# Handout: a minibinder for the chaperone regulator BAG1

An exposed methionine on a strand gives this site its character. It sits among isoleucines, with lysines around them, so a binder meets grease and positive charge side by side. The target is BAG family molecular chaperone regulator 1 from Pectinidae, the scallop family; BAG proteins regulate the chaperone Hsp70. The binder is a 78-residue minibinder.

All structures and binding effects here are computed from models, and no experiment has tested them.

Target sequence: MAAISSLKLEVIYGSQKHKFELCLPTKETGNALTVHHLQEKVQQLTEVPAENQKLIFKGKSLTGPGTSLSEFGLKDGVKVMLIGKKPVAKDDPEMMRLKTVATNLGKEEKVVSDIIYRLDGIHRGFLDDQKKRDTLLQLDRQLKVVTENFTRMLETLDSLQFDEFNKEGRAKRKTYVDRIQTLLDRCDGLLRGVKDIEASMEES

Starting binder sequence: SRELRSILRELEELFRSVERAAGRDLSDFIDFSRIDGDSADDVFTVYQVISRLIRQYLGGGLRPEQRSLFRRLRRAIR

The methionine is the target's M81. Near it lie I12, I56 and I83, the lysines K54, K58, K60 and K79, and a loop containing G59. In the starting design, the binder's first long loop and helix 2 cover this patch, while helix 3 reaches toward the target's D185 and D188. Each trial changes the parent sequence, the best design so far, and a set of mutations is kept only if predicted binding improves.

## Trial 1: V49->M + Y57->F + P64->A

Q: V49 and Y57 sit in the binder's helix 2, and P64 in helix 3. What do V49->M, Y57->F and P64->A do together?

A: The trio is expected to reduce affinity, so the parent sequence stays. V49 starts out packed on the target's I56 and M81, P64 touches D188, and Y57 has no lasting contact. The model finds no dependable placement for the mutant, so its new contacts can't be read. Longer, floppier M49 may fit the patch less well, but the trial cannot separate the three.

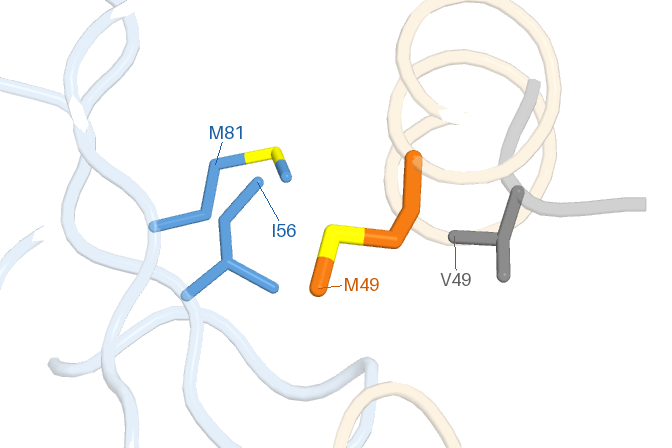
Close-up of V49->M near the target's I56 and M81, with the old side chain gray, the new one orange and the target's residues blue. Dashes in these pictures mark polar contacts in a single prediction; the text follows the consensus of the predictions, so the two can differ.

## Trial 2: V49->F + R52->W

Q: Both residues face the greasy patch from helix 2. Does adding aromatic bulk with V49->F and R52->W help?

A: The pair is much less likely to bind, by the model, and is dropped. V49 packs on I56 and M81, and R52 lies along M81 and I83. With both rings in place, the modeled pose is no longer reliable. Two large side chains may simply be too much for the space, though neither is tested alone.

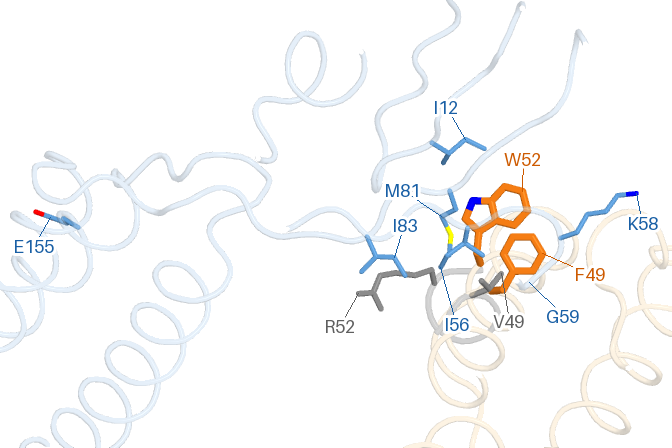
Close-up of V49->F and R52->W, with target residues including I56, M81 and I83.

## Trial 3: D31->P + D42->H + Q56->D

Q: D31 is in the binder's loop, while D42 and Q56 are in helix 2. What follows from D31->P, D42->H and Q56->D?

A: Predicted binding is far weaker, and the parent sequence stands. D31 shares a backbone-to-backbone hydrogen bond with the target's K58, D42 forms a salt bridge with K60, and Q56 only grazes I12 and G14. No trustworthy pose replaces these. Proline has no backbone NH to offer and histidine lacks aspartate's full negative charge, so either change could contribute.

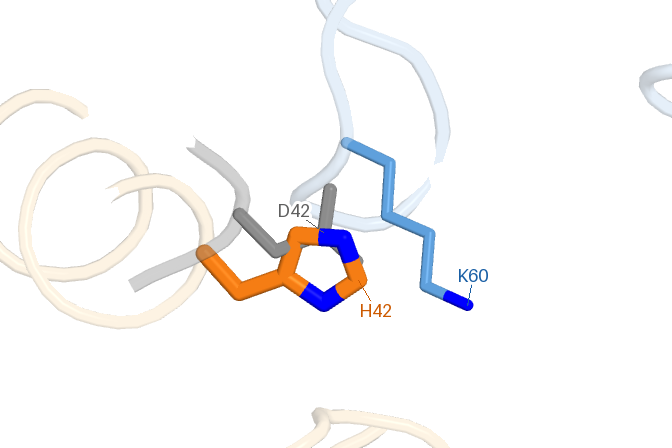
Close-up of D42->H beside the target's K60.

## Trial 4: I30->V + R55->K + F70->Y

Q: I30 is in the loop, R55 in helix 2 and F70 in helix 3. How do I30->V, R55->K and F70->Y fare?

A: This trio is expected to enhance affinity by a wide margin, and all three mutations join the parent sequence. The contacts don't explain why. V30 touches K58 and G59 only lightly, where I30 packed on G59. K55 gives up R55's salt bridges with E148 and E155, along with its closeness to the like-charged R152. Residue 70 has no lasting contact either way, and Y47 and R67 lose contacts too.

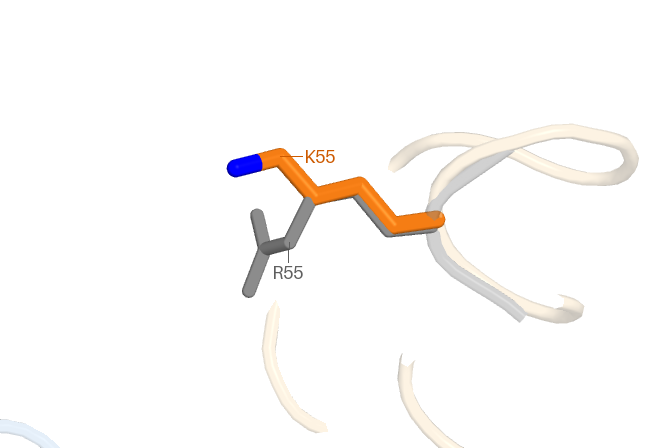
Close-up of R55->K, with the old binder laid onto the new pose and no target residue close enough to be drawn.

## Trial 5: Q48->E + S51->R + R78->Q

Q: Q48 and S51 are in helix 2, and R78 is the last residue of the chain. What is the effect of Q48->E, S51->R and R78->Q?

A: The model makes this version less likely to bind, so it is not kept. Q48 hydrogen-bonds to the target's K54 and packs on I83; E48 trades both for a salt bridge with K54. The other two positions have no steady contact before or after. Losing the touch on I83 may matter, but the cause remains open.

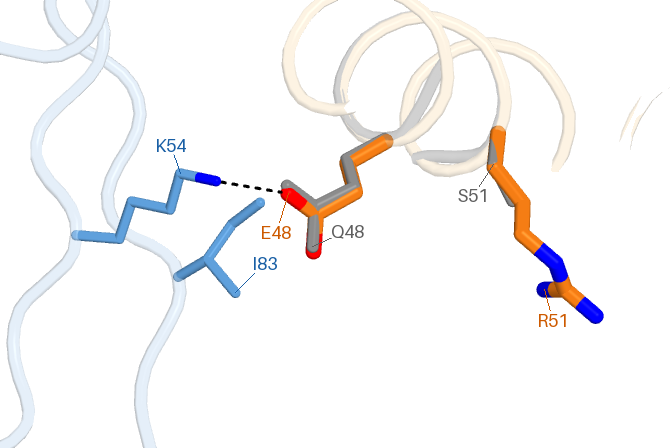
Close-up of Q48->E and S51->R, with the target's K54 and I83.

## Trial 6: R34->Q + D42->V + R71->G

Q: R34 is in the loop, D42 in helix 2 and R71 in helix 3. Can the design absorb R34->Q, D42->V and R71->G?

A: Hardly: predicted binding is much weaker, and the parent sequence is unchanged. Q34 gains a hydrogen bond from its backbone to K60, but V42 loses D42's salt bridge and packing there. The whole pose shifts, and I35 also comes away from K60. An uncharged valine cannot pair with a lysine, which probably hurts, though the mutations come as a set.

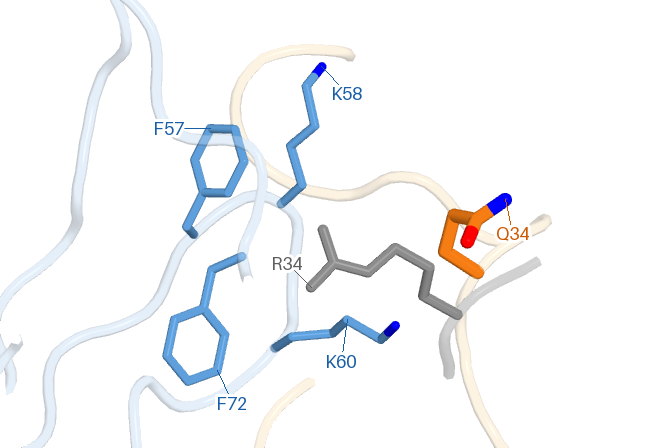
Close-up of R34->Q, with the target's F57, K58, K60 and F72.

## Trial 7: V30->T + Y57->F

Q: V30 is in the loop near G59, and Y57 is in helix 2. What do V30->T and Y57->F do?

A: They are expected to reduce affinity severely, and neither is carried forward. Before the change, V30 lightly touches K58 and G59, and Y57 does the same to K17. Afterward the model gives no pose worth reading. Threonine is more polar than valine and may suit this spot less, but such light contacts don't account for so large a drop.

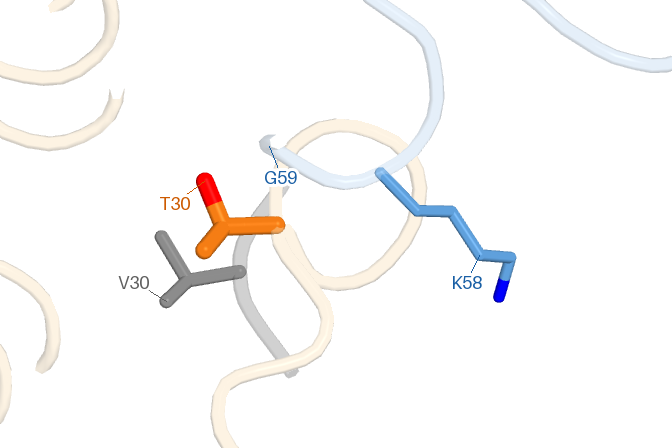
Close-up of V30->T near the target's K58 and G59.

## Trial 8: Q48->E + R52->E + Q56->M

Q: All three positions lie along helix 2. What happens with Q48->E, R52->E and Q56->M?

A: Predicted binding is stronger, and the parent sequence now carries E48, E52 and M56. E48 exchanges a hydrogen bond to K54 and packing on I83 for a salt bridge with K54. E52 still packs on M81 and I83, as R52 did, while M56 now packs on I12. Added negative charge near a lysine-rich surface, plus a greasier residue 56, plausibly helps; the shares are unknown.

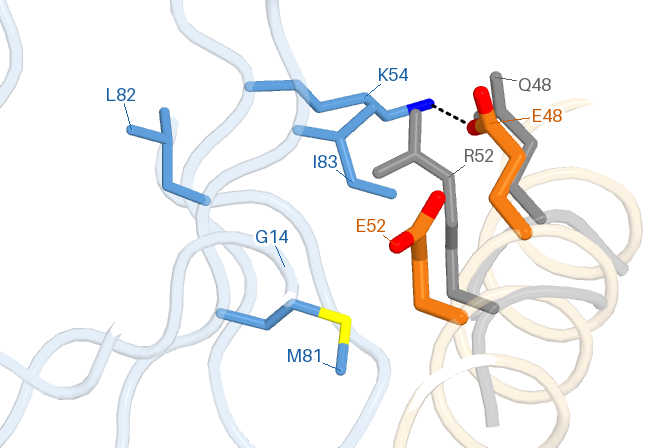
Close-up of Q48->E and R52->E, with target residues including K54, M81 and I83.

## Trial 9: E48->R + V49->A

Q: These neighbors in helix 2 face K54 and the greasy patch. How does the design take E48->R and V49->A?

A: It becomes far less likely to bind, by the model, and the parent sequence stays. R48 loses the salt bridge with K54 and packs on I83 instead. A49 still reaches I56 and M81, though with a smaller side chain. D28 also loses its salt bridge with K79. Placing arginine near a lysine is a likely cost, but alanine's part can't be excluded.

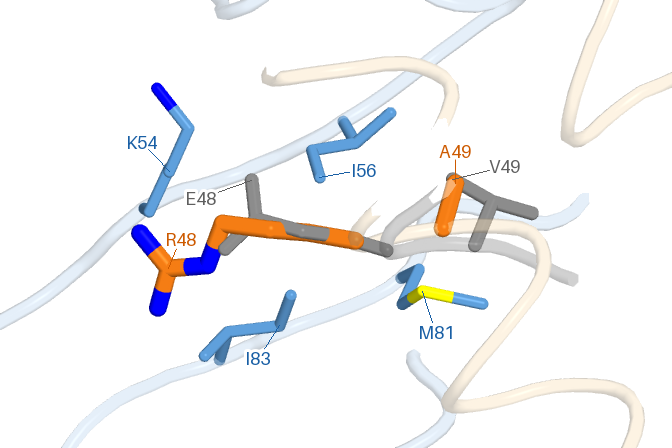
Close-up of E48->R and V49->A, with the target's K54, I56, M81 and I83.

## Trial 10: V30->I + F44->Y

Q: V30 is in the loop and F44 in helix 2. Do V30->I and F44->Y change anything?

A: Predicted affinity holds level, so the parent sequence is kept. I30 packs on G59 just as V30 does, and residue 44 shifts from a light touch on D158 to one on K54. Some helix 3 contacts disappear without visible cost. Valine and isoleucine are similar in shape and greasiness, which fits the result.

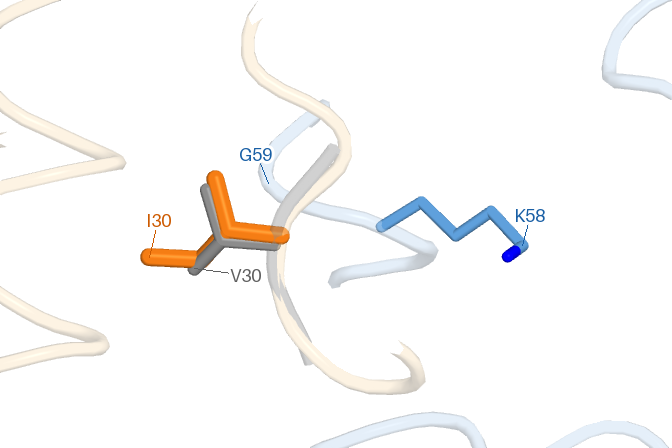
Close-up of V30->I, with the target's K58 and G59.

## Trial 11: G37->P + S51->R + Q66->H

Q: G37, S51 in helix 2 and Q66 in helix 3 all lack steady target contacts. Are G37->P, S51->R and Q66->H therefore harmless?

A: Not according to the model, which expects them to reduce affinity; they are set aside. None of the new side chains gains a lasting contact, so the interface offers no explanation. Rigid proline might disturb the binder's own fold, but that is only a guess.

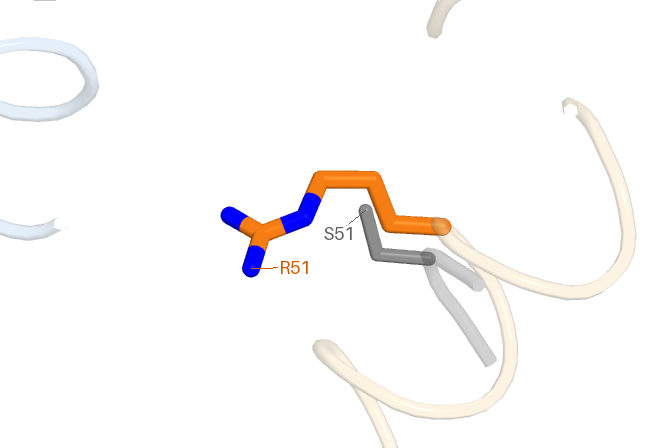
Close-up of S51->R, with no target residue close enough to be drawn.

## Trial 12: Y47->L + R75->L

Q: Y47 is in helix 2, and R75 in helix 3 pairs with the target's D185 and D188. What do Y47->L and R75->L cost?

A: Predicted binding is essentially unchanged, and the parent sequence remains. L75 drops both salt bridges, L47 loses a faint contact with E155, and R67 lets go of E148. These outlying charge pairs may add little to the modeled binding.

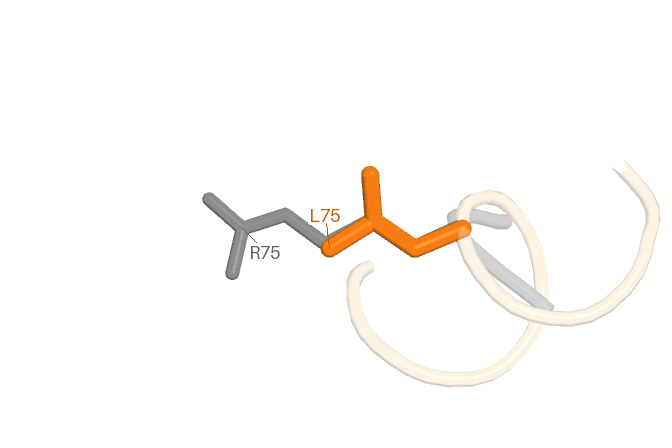
Close-up of R75->L, with the old binder laid onto the new pose and no target residue close enough to be drawn.

## Trial 13: F29->Y + E48->K + E52->L

Q: F29 is in the loop, and E48 and E52 are in helix 2. How do F29->Y, E48->K and E52->L perform together?

A: Predicted binding is much weaker, so none is retained. Y29 keeps its backbone hydrogen bond with G59 and its packing on M81, but leaves I12 for K79. L52 still covers M81 and I83. K48 swaps a salt bridge with K54 for positive charge facing K54 and R170, and that repulsion is a reasonable suspect.

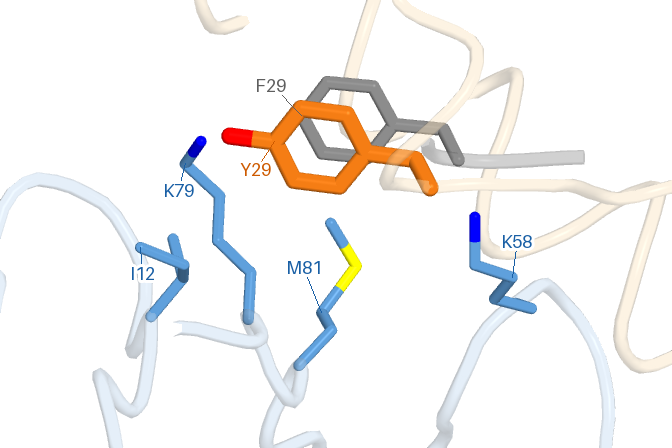
Close-up of F29->Y, with the target's I12, K58, K79 and M81.

## Trial 14: F29->Y + Y47->L

Q: Here F29->Y returns, joined by Y47->L in helix 2. What does the model say now?

A: It sees no real difference, and the parent sequence carries on. Y29 packs on I12 and M81 and keeps the backbone bond with G59, exactly as F29 does, while L47 loses only a faint touch on E155. Tyrosine keeps the aromatic ring, which probably explains why it is tolerated.

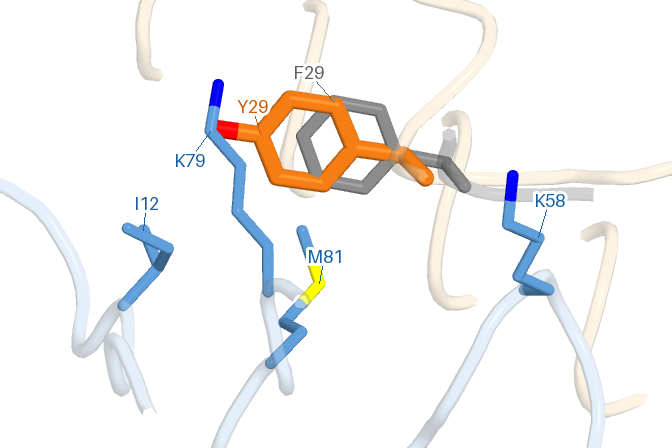
Close-up of F29->Y in this pairing, with the target's I12, K58, K79 and M81.

## Trial 15: I35->L + D42->Y + L62->R

Q: I35 and L62 are in loops, and D42 is in helix 2. What is the result of I35->L, D42->Y and L62->R?

A: Affinity is expected to fall sharply, and the parent sequence is retained. R62 gains a salt bridge with E155, but L35 loses its hold on G59 and K60. Y42 packs on those same two residues without D42's salt bridge. D28 and D31 lose polar contacts as well. The missing negative charge opposite K60 likely contributes.

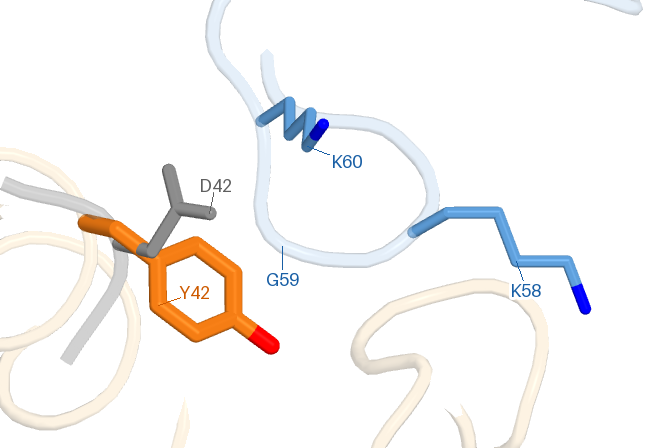
Close-up of D42->Y, with the target's K58, G59 and K60.

## Trial 16: Y47->A + S51->R

Q: Both positions are in helix 2, at the edge of the interface. What do Y47->A and S51->R do as a pair?

A: The pair is more likely to bind, by the model, and both mutations enter the parent sequence. The contacts give no reason: A47 loses a light touch on E155, R51 gains nothing steady, and R67 loses its contacts with E148 and R152.

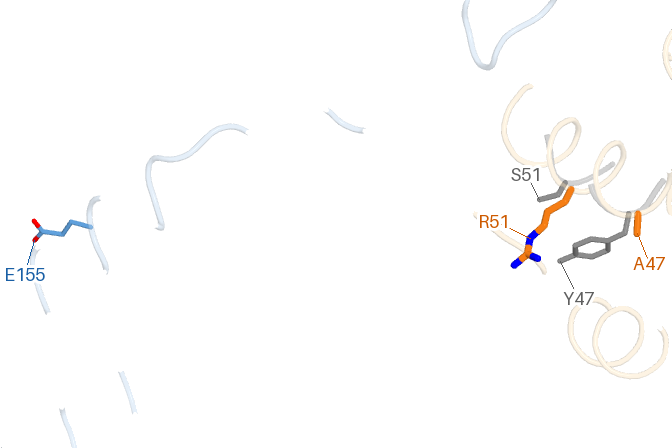
Close-up of Y47->A and S51->R, with the target's E155.

## Trial 17: F29->Q + D31->N + L53->R

Q: F29 and D31 are in the loop, and L53 is in helix 2. Can polar F29->Q, neutral D31->N and charged L53->R be accommodated?

A: Predicted binding is far weaker, and the parent sequence stays. Q29 keeps the backbone bond with G59 but no longer packs on I12 and M81. N31 preserves D31's contacts with K58, and R53 still touches M81. Losing the aromatic ring is the clearest change at the interface, though the other two may share the blame.

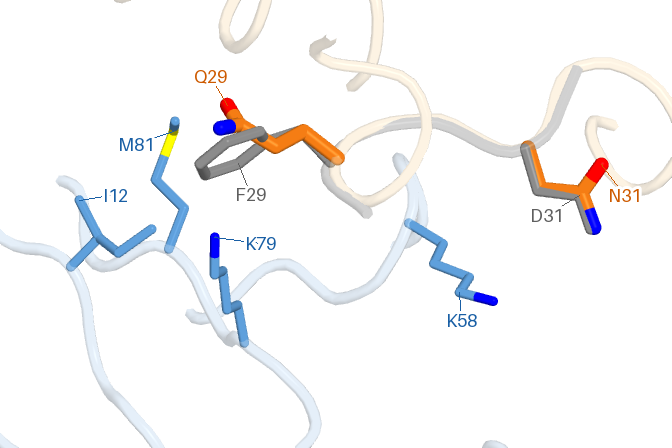
Close-up of F29->Q and D31->N, with the target's I12, K58, K79 and M81.

## Trial 18: D28->Q + D42->S

Q: D28 in the loop pairs with K79, and D42 in helix 2 pairs with K60. What if both lose their charge through D28->Q and D42->S?

A: The double mutant is expected to reduce affinity and is not adopted. Q28 still packs on K79 but without the salt bridge, S42 barely reaches G59, and I35 slips off K60. Two lost charge pairs offer a simple explanation, without showing which matters more.

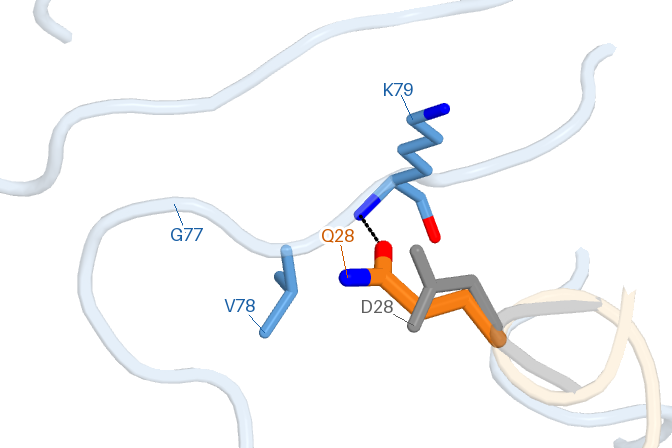
Close-up of D28->Q, with the target's G77, V78 and K79.

## The best design

The parent sequence from trial 16 is the overall best, with predicted binding far stronger than the starting design's. It carries I30->V, Q48->E, Y47->A, S51->R, R52->E, R55->K, Q56->M and F70->Y.

Final binder sequence: SRELRSILRELEELFRSVERAAGRDLSDFVDFSRIDGDSADDVFTVAEVIRELIKMYLGGGLRPEQRSLYRRLRRAIR

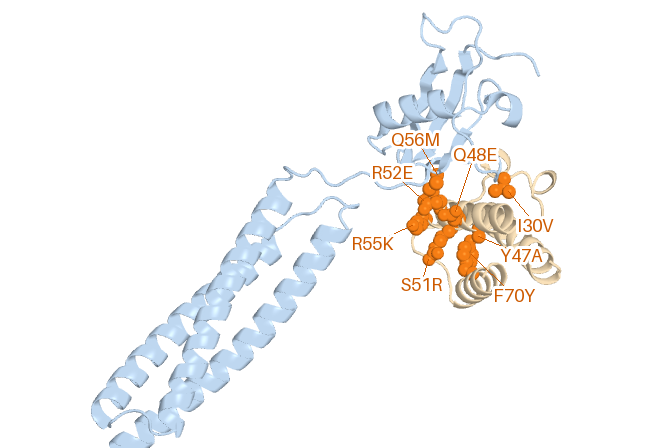
The whole final complex, with the target pale blue, the binder pale orange and the side chains that differ from the start shown as orange spheres.

## What this target wants from a binder

The predictions favor a greasy center with acids around it. At the center, position 29 wants an aromatic ring: F and Y look interchangeable in one pairing, while Q appears only in a much weaker trio. Position 49 is best left as V, since M, F and A all come in weaker combinations. L53 and M56 add greasy contact with M81 and I12. V or I serves at position 30, against G59.

Around the center, acids answer the lysines: D28 for K79, D42 for K60 and E48 for K54. Every trial that replaces D42 is predicted to weaken binding, whether with H, V, Y or S, though always alongside other mutations. E48 appears in both a weaker and a stronger set, but R or K there appears only in much weaker ones. D31 and I35 are also worth keeping for their contacts with the K58 to K60 loop.

The predictions advise against positive charge facing K54, against bulky aromatics at 49 and 52 together, and against giving up the acids at 28 and 42. They also urge caution away from the interface: S51->R sits in two weaker sets and one stronger one, so a position without contacts is not automatically free to change.